Reading the interface of a minibinder, one mutation at a time

The starting design is an 81-residue helical minibinder that lies across the strands of its target, an allene oxide cyclase barrel-like domain-containing protein from Actinomycetes. All structures and binding effects described here are computed, not measured.

Target sequence: MLSISAVPGAADESTGETAHQTSDRATGCVAMKGLKEEILDGSMRDLGGRYPYNVGGSATYFDRLTDADGKRIATVYGRANIPSRLENGDMAEYSDERIEFSDGAVEAQGIYDITKAEKGAWQYLPVVGIEGRYRGMLGKRHFQITKMGKSLNGWIELCPAKSSSSVK

Starting binder: MSLEEQYKQVLIKKMKKNHKLLGVSDKDLEKKVEKVRNLSDEDLKQELISVGYDPDKSPADVAEENVQFALFMLMEKFLES

Co-folded model of the target and the binder:
Amino acid sequence: MLSISAVPGAADESTGETAHQTSDRATGCVAMKGLKEEILDGSMRDLGGRYPYNVGGSATYFDRLTDADGKRIATVYGRANIPSRLENGDMAEYSDERIEFSDGAVEAQGIYDITKAEKGAWQYLPVVGIEGRYRGMLGKRHFQITKMGKSLNGWIELCPAKSSSSVK
Amino acid sequence: MSLEEQYKQVLIKKMKKNHKLLGVSDKDLEKKVEKVRNLSDEDLKQELISVGYDPDKSPADVAEENVQFALFMLMEKFLES
């Protein structure tokens, strides 16, 4: 689940580097830095209540992904649940997301530590390009919750599969 | 009301909330909502199956998150059709 808690300020530091994306023609990699994500719609189901999520809790979400200037570059369609605790006792969250850009789409899915994420720790999901410009690419979607239930900072990196050995 | 009619109403609510983000005018929204209103229960079930939600194959304990995800996918489909 990508929600809760306000943490200001990150957008100002990233505006100069992230004209919504950069490309490296030598490797074919794409980096999209300084992203902001806003949760616009969704639902949350927790068998015992709200945050902290219990095992068995779940959510769906519909978010806007914008560059540092506020221009929408993508829409995120996501679902998440908490299948278990991690060995350290924190809640493990699984998310599965389709991210629609104007020039293609990617899928992001995996498990991360939602207990740390809600405290502002960066987390990531592996990404696979599934349509358009991103087809055949692999990478990571990094995110940091800034306002729980409202907003996140993020960045996405993708490389062609033949040159993606540094992306896992 | 049937479960399919309940899902249809949720779908329509999502469409009305999010249509402008997806580039659909108020005028065009009403045409697209009416198309959804006219789906039969079986039509809606088949639409859900087409985006990965089969109620006959979804365990009850995860059905809500899966159906809501599918309804967002259908929202996009019907708004962009």
């Amino acid at each position: 689940m990508l929600s809760i808690s306000a943490v200001p300020g990150a957008a100002d530091e990233s505006t100069g580097e992230t004209a919504h994306q950069t490309s490296d023609r030598a490797t074919g990699c794409v980096a999209m830095k300084g992203l902001k994500e806003e949760i616009l719609d969704g639902s949350m189901r927790d068998l015992g209540g709200r945050y902290p999520y219990n095992v068995g809790g779940s959510a769906t979400y519909f978010d806007r992904l914008t560059d540092a200037d506020g221009k929408r570059i993508a829409t995120v369609y996501g679902r998440a649940n908490i299948p278990s605790r991690l060995e350290n006792g924190d809640m493990a969250e699984y998310s599965d997301e389709r991210i629609e850009f104007s020039d293609g789409a990617v899928e992001a899915q995996g498990i991360y530590d939602i207990t740390k994420a809600e405290k502002g720790a960066w987390q990531y999901l592996p990404v696979v390009g599934i349509e358009g410009r991103y087809r055949g690419m692999l990478g990571k979607r990094h995110f940091q919750i800034t306002k729980m239930g409202k907003s996140l900072n993020g960045w996405i990196e993708l490389c062609p599969a033949k040159s993606s050995s540094s992306v896992k | 009301m049937s479960l399919e009619e309940q899902y249809k109403q949720v779908l329509i609510k999502k469409m009305k909330k999010n249509h402008k983000l997806l580039g659909v005018s108020d005028k065009d929204l009403e045409k697209k909502v009416e198309k959804v209103r006219n789906l039969s229960d079986e039509d809606l079930k088949q639409e859900l199956i087409s985006v990965g939600y089969d109620p006959d194959k979804s365990p009850a304990d995860v059905a809500e998150e899966n159906v809501q995800f599918a309804l967002f996918m259908l929202m996009e489909k019907f708004l962009e059709s």

Binder helix 1 sets Lys17, Asn18 and Leu21 against a target patch made of Leu40, Asp41, Phe62 and Arg72. Helix 4 lays Phe69, Phe72 and Met75 over the surface around target Phe62 and Tyr77, while the loop before it reaches target Arg45. Each trial makes a mutation in the incumbent, the best design so far, and is judged against it.

Trial 1 places L21E in helix 1, which renders the binder far stickier toward the target in the model. Glutamate keeps leucine's contacts with target Leu40 and Phe62 and adds salt bridges to Arg64 and Arg72. Its carbon stem probably suits the hydrophobic patch while its charged tip satisfies the arginines. This variant becomes the incumbent.

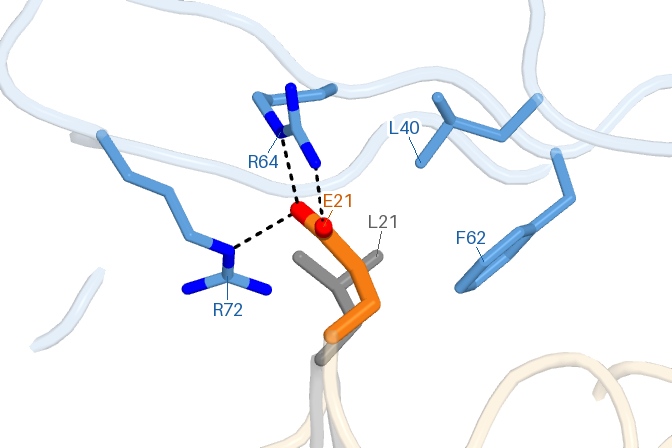
L21E, with the old side chain in gray, the new one in orange, and target Leu40, Phe62, Arg64 and Arg72 in blue. Throughout, dashed lines are the polar contacts of just the one model drawn; a bond that most other predictions lack is treated as absent in the text.

In trial 2, the binder with K17G, also in helix 1, is predicted to underperform the incumbent. Lysine rests against target Asp41 and forms a salt bridge with it, whereas glycine makes no lasting contact. Binder Glu65 also loses touch with target Arg79 and Asn81. A new backbone hydrogen bond between binder Asp61 and target Arg45 apparently cannot compensate, and Lys17 stays.

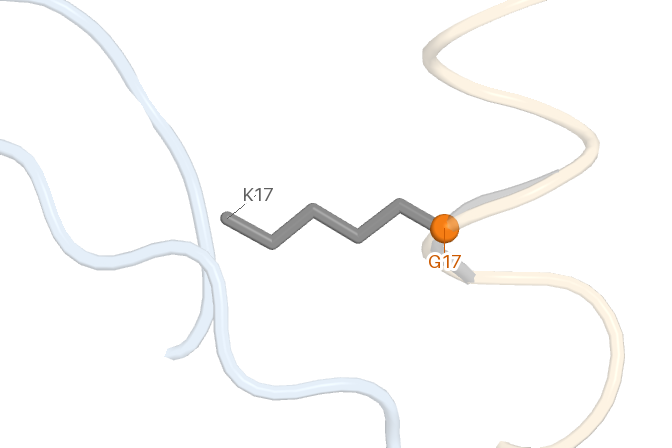
K17G, with the old binder laid onto the new pose and no target residue near enough to draw.

The computed outcome of E21S in trial 3 is a large loss of binding. Serine still touches target Leu40 and has a backbone hydrogen bond with Arg64, but the Phe62 contact and this position's salt bridges vanish. Those losses seem to outweigh new bonds from binder Glu76 to target Arg72 and Tyr77. Glu21 is retained.

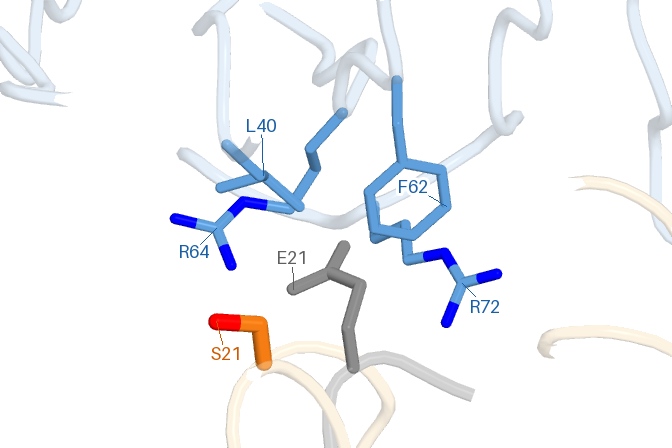
E21S beside target Leu40, Phe62, Arg64 and Arg72.

Trial 4 puts E64I in the loop, leaving the modelled binder less sticky. Although Glu64 pairs with target Arg45 in the starting design, it only grazes that residue in the incumbent. Isoleucine finds no steady partner, and binder Met73 loses contact with target Arg98. Negative charge near Arg45 may help even without a close pairing. The mutation is dropped.

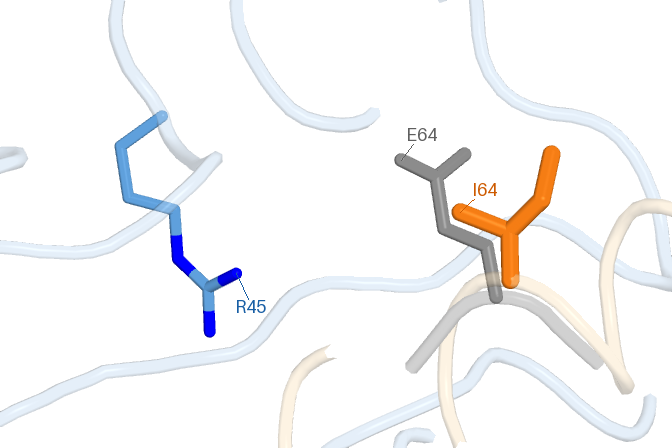
E64I near target Arg45.

In trial 5, the binder with E65D in helix 4 falls far behind the incumbent in predicted binding. Glutamate hydrogen-bonds to target Ser58 and Asn81 and leans on Arg79. Aspartate holds Ser58 and meets Thr60 but gives up the others, while binder Asn18 no longer nestles against target Asp41. The charge is unchanged, so shorter reach is the likely cause. Glu65 stays.

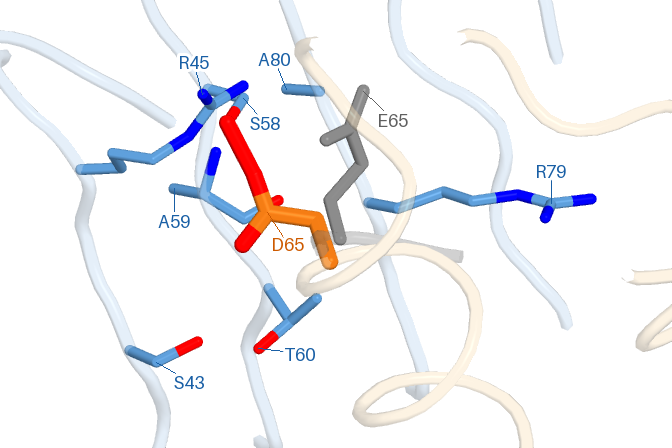
E65D among target residues including Ser58, Thr60 and Arg79.

The expected outcome of E76N, further along helix 4 in trial 6, is no real change in binding. Glutamate lies against target Tyr77, close to the similarly charged Glu100. Asparagine removes that repulsion and hydrogen-bonds to both residues. Such bonds may gain little because they replace bonds to water. The incumbent stands.

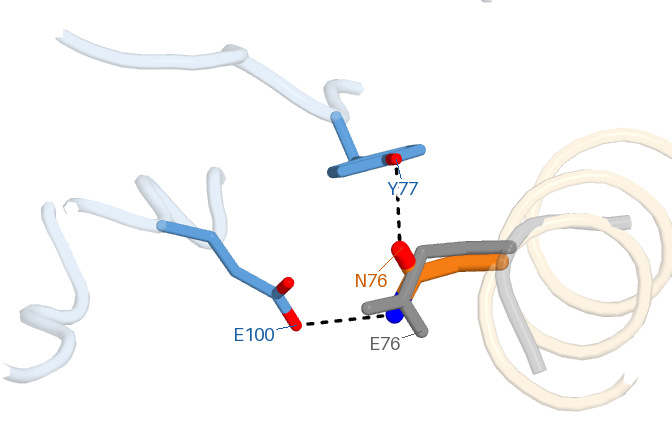
E76N with target Tyr77 and Glu100.

Trial 7 tests E76R, which is predicted to make the binder stickier. Arginine keeps the contact with target Tyr77, reaches Arg98 and forms a salt bridge with Glu100. Set beside asparagine, it suggests that supplying the opposite charge does more than removing the like one, even with the positive Arg98 nearby. E76R joins L21E in the incumbent.

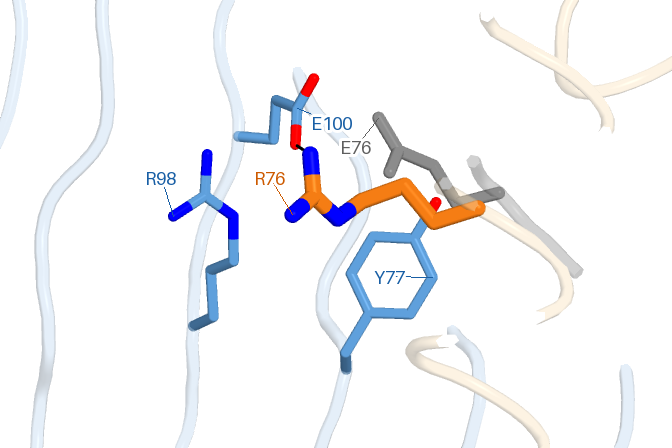
E76R with target Tyr77, Arg98 and Glu100.

In trial 8, the binder with R76L is computed to underperform the new incumbent by a wide margin. Leucine touches target Tyr77 and Glu100, but it loses the Arg98 contact and cannot form the salt bridge. It probably crowds the charge of Glu100 while offering nothing in return. Arg76 is kept.

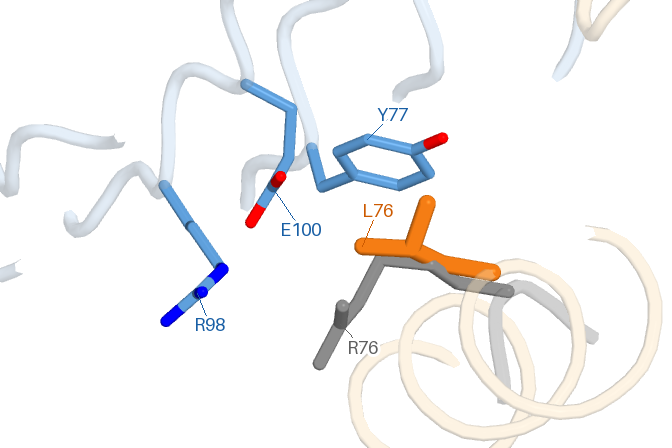
R76L with target Tyr77, Arg98 and Glu100.

The modelled outcome of F69L, in helix 4 in trial 9, is a loss of binding. Both side chains sit on target Tyr77, Gly78 and Arg79, so the partners alone do not explain the result. Glycine leaves an open stretch of strand, which a flat ring may cover better than a branched chain. Binder Arg76 settles against target Glu100, but the mutation is set aside.

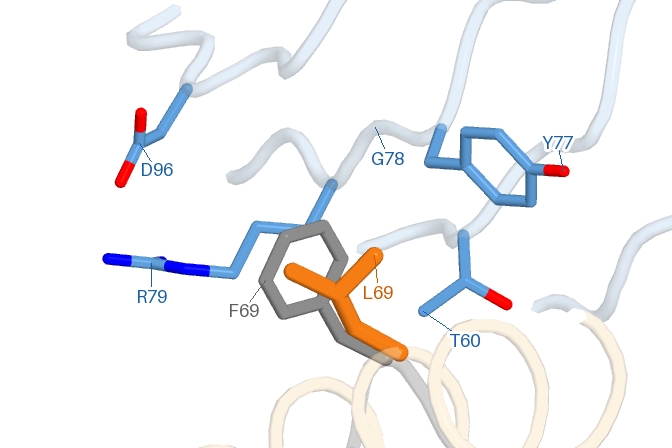
F69L with target Thr60, Tyr77, Gly78, Arg79 and Asp96.

Trial 10 introduces M75N in the same helix, rendering the binder far less sticky in the prediction. Methionine rests on the ring of target Phe62, whereas asparagine only brushes Phe62 and Tyr77. A short polar amide is presumably a poor substitute for a flexible hydrophobic chain on this aromatic surface. Met75 remains.

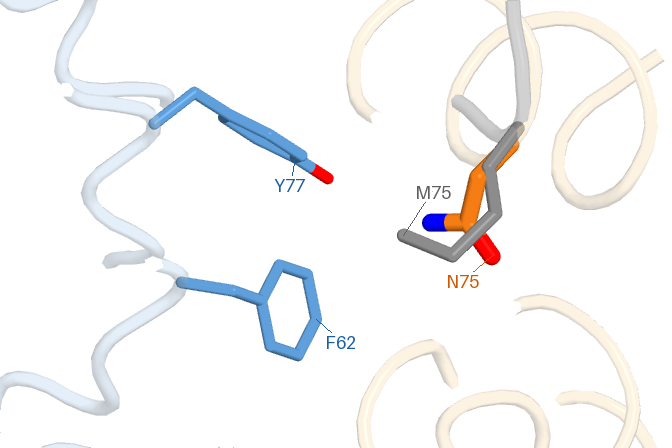
M75N beside target Phe62 and Tyr77.

In trial 11, the binder with E21G is predicted to trail far behind the incumbent. A backbone hydrogen bond with target Arg72 survives, but the contacts with Leu40 and Phe62 and the salt bridges to Arg64 and Arg72 are gone. Together with leucine and serine, glycine suggests that this site needs both reach and negative charge. The incumbent is unchanged.

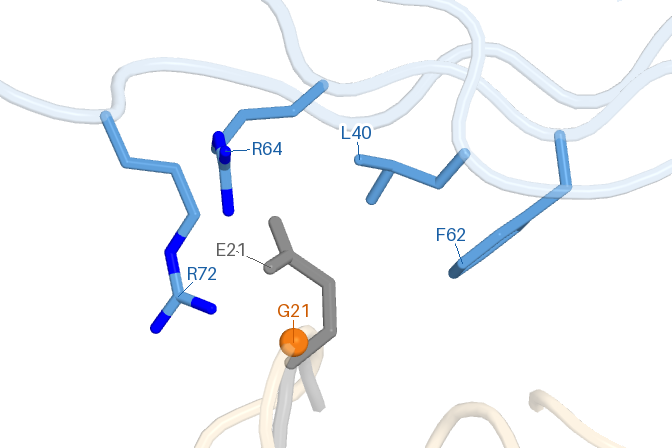
E21G beside target Leu40, Phe62, Arg64 and Arg72.

The computed outcome of M75A in trial 12 is a loss of binding. Alanine gives up methionine's hold on target Phe62 and finds no other, though binder Arg76 gains packing against target Glu100. The setback is milder than with asparagine, perhaps because alanine favors a helix and brings no polar group to the aromatic patch. Met75 is again retained.

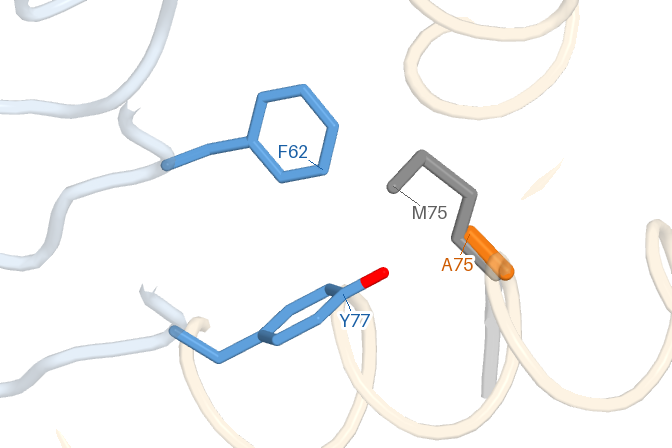
M75A beside target Phe62 and Tyr77.

Trial 13 makes F69T, and the modelled binder becomes far less sticky. Where phenylalanine covers target Tyr77, Gly78 and Arg79, threonine merely skims Thr60, Gly78 and Arg79. Binder Arg76 settles against target Glu100, while binder Glu65 loses its hydrogen bond to target Asn81. The decline from phenylalanine through leucine to threonine suggests that broad nonpolar coverage matters here. Phe69 stays.

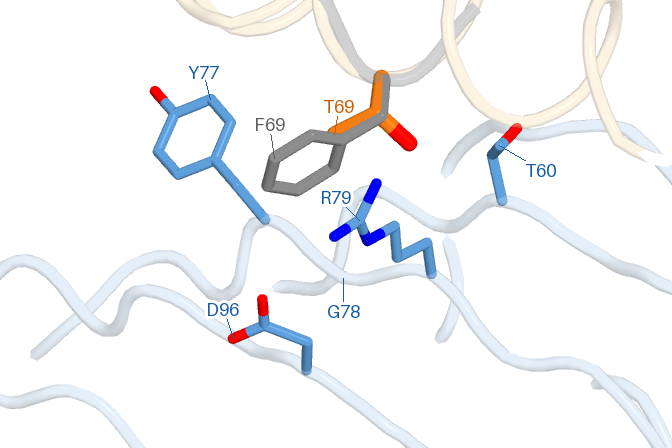
F69T with target Thr60, Tyr77, Gly78, Arg79 and Asp96.

In trial 14, the binder with the loop mutation E64D is predicted to outbind the incumbent. Either acid makes only glancing contact with target Arg45, and the differences lie elsewhere: binder Asp61 gains a salt bridge to Arg45, while binder Glu65 loses its hydrogen bond to target Asn81. Unlike isoleucine, aspartate preserves the charge, and it may help the loop present Asp61. E64D is carried forward.

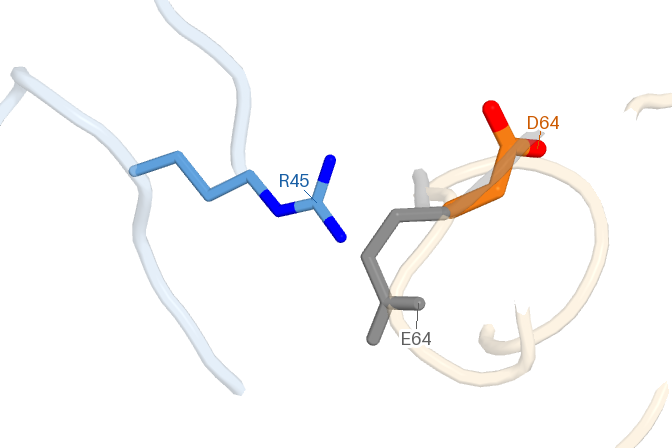
E64D near target Arg45.

The expected outcome of A63E, in the same loop in trial 15, is no real change in binding. Alanine and glutamate alike stay at the fringe of target Arg45, and no new salt bridge forms. Extra negative charge at this spot seems to add little, so Ala63 is kept.

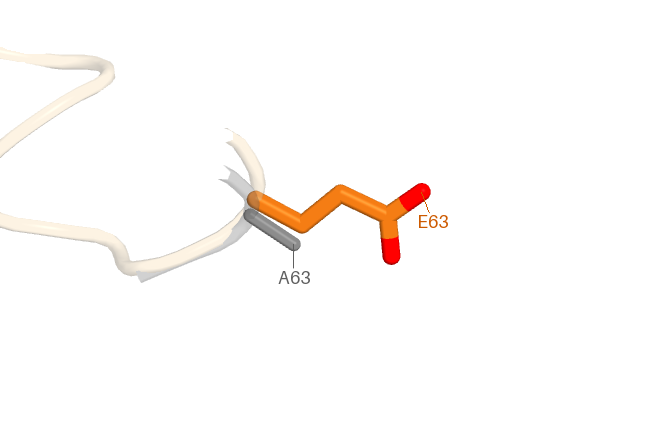
A63E, with the old binder laid onto the new pose and no target residue near enough to draw.

The best design overall carries L21E/E64D/E76R. It ranks far above the start in predicted binding, and its interface is modelled with confidence.

Final binder: MSLEEQYKQVLIKKMKKNHKELGVSDKDLEKKVEKVRNLSDEDLKQELISVGYDPDKSPADVADENVQFALFMLMRKFLES

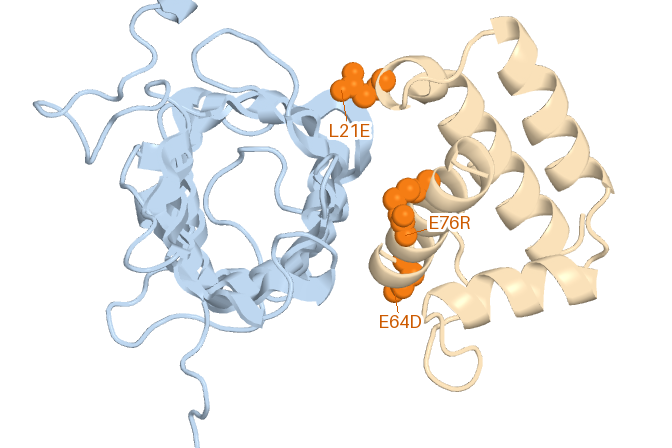
The final complex, with the target in pale blue, the binder in pale orange and the L21E/E64D/E76R side chains as orange spheres.

Against this target, the predictions favor a hydrophobic center bordered by matched charges. In the center, the binder does best with an aromatic ring at position 69, over target Tyr77, Gly78 and Arg79, and a long nonpolar chain at 75, against target Phe62. Binder Phe72 and Asn18 also sit in the interface, although no trial tests them.

Around that center, the favored binder residues are Lys17 facing target Asp41, Glu21 facing Arg64 and Arg72, and Arg76 facing Glu100. Length matters as well as charge. Binder position 65 prefers glutamate beside target Ser58, though its bond to Asn81 appears dispensable, while position 64 prefers aspartate, possibly because that helps binder Asp61 engage target Arg45. The predictions argue against shrinking the central hydrophobic residues or making them polar, trimming salt-bridging side chains to serine or glycine, and replacing the charges at binder positions 21, 64 or 76 with hydrophobic groups.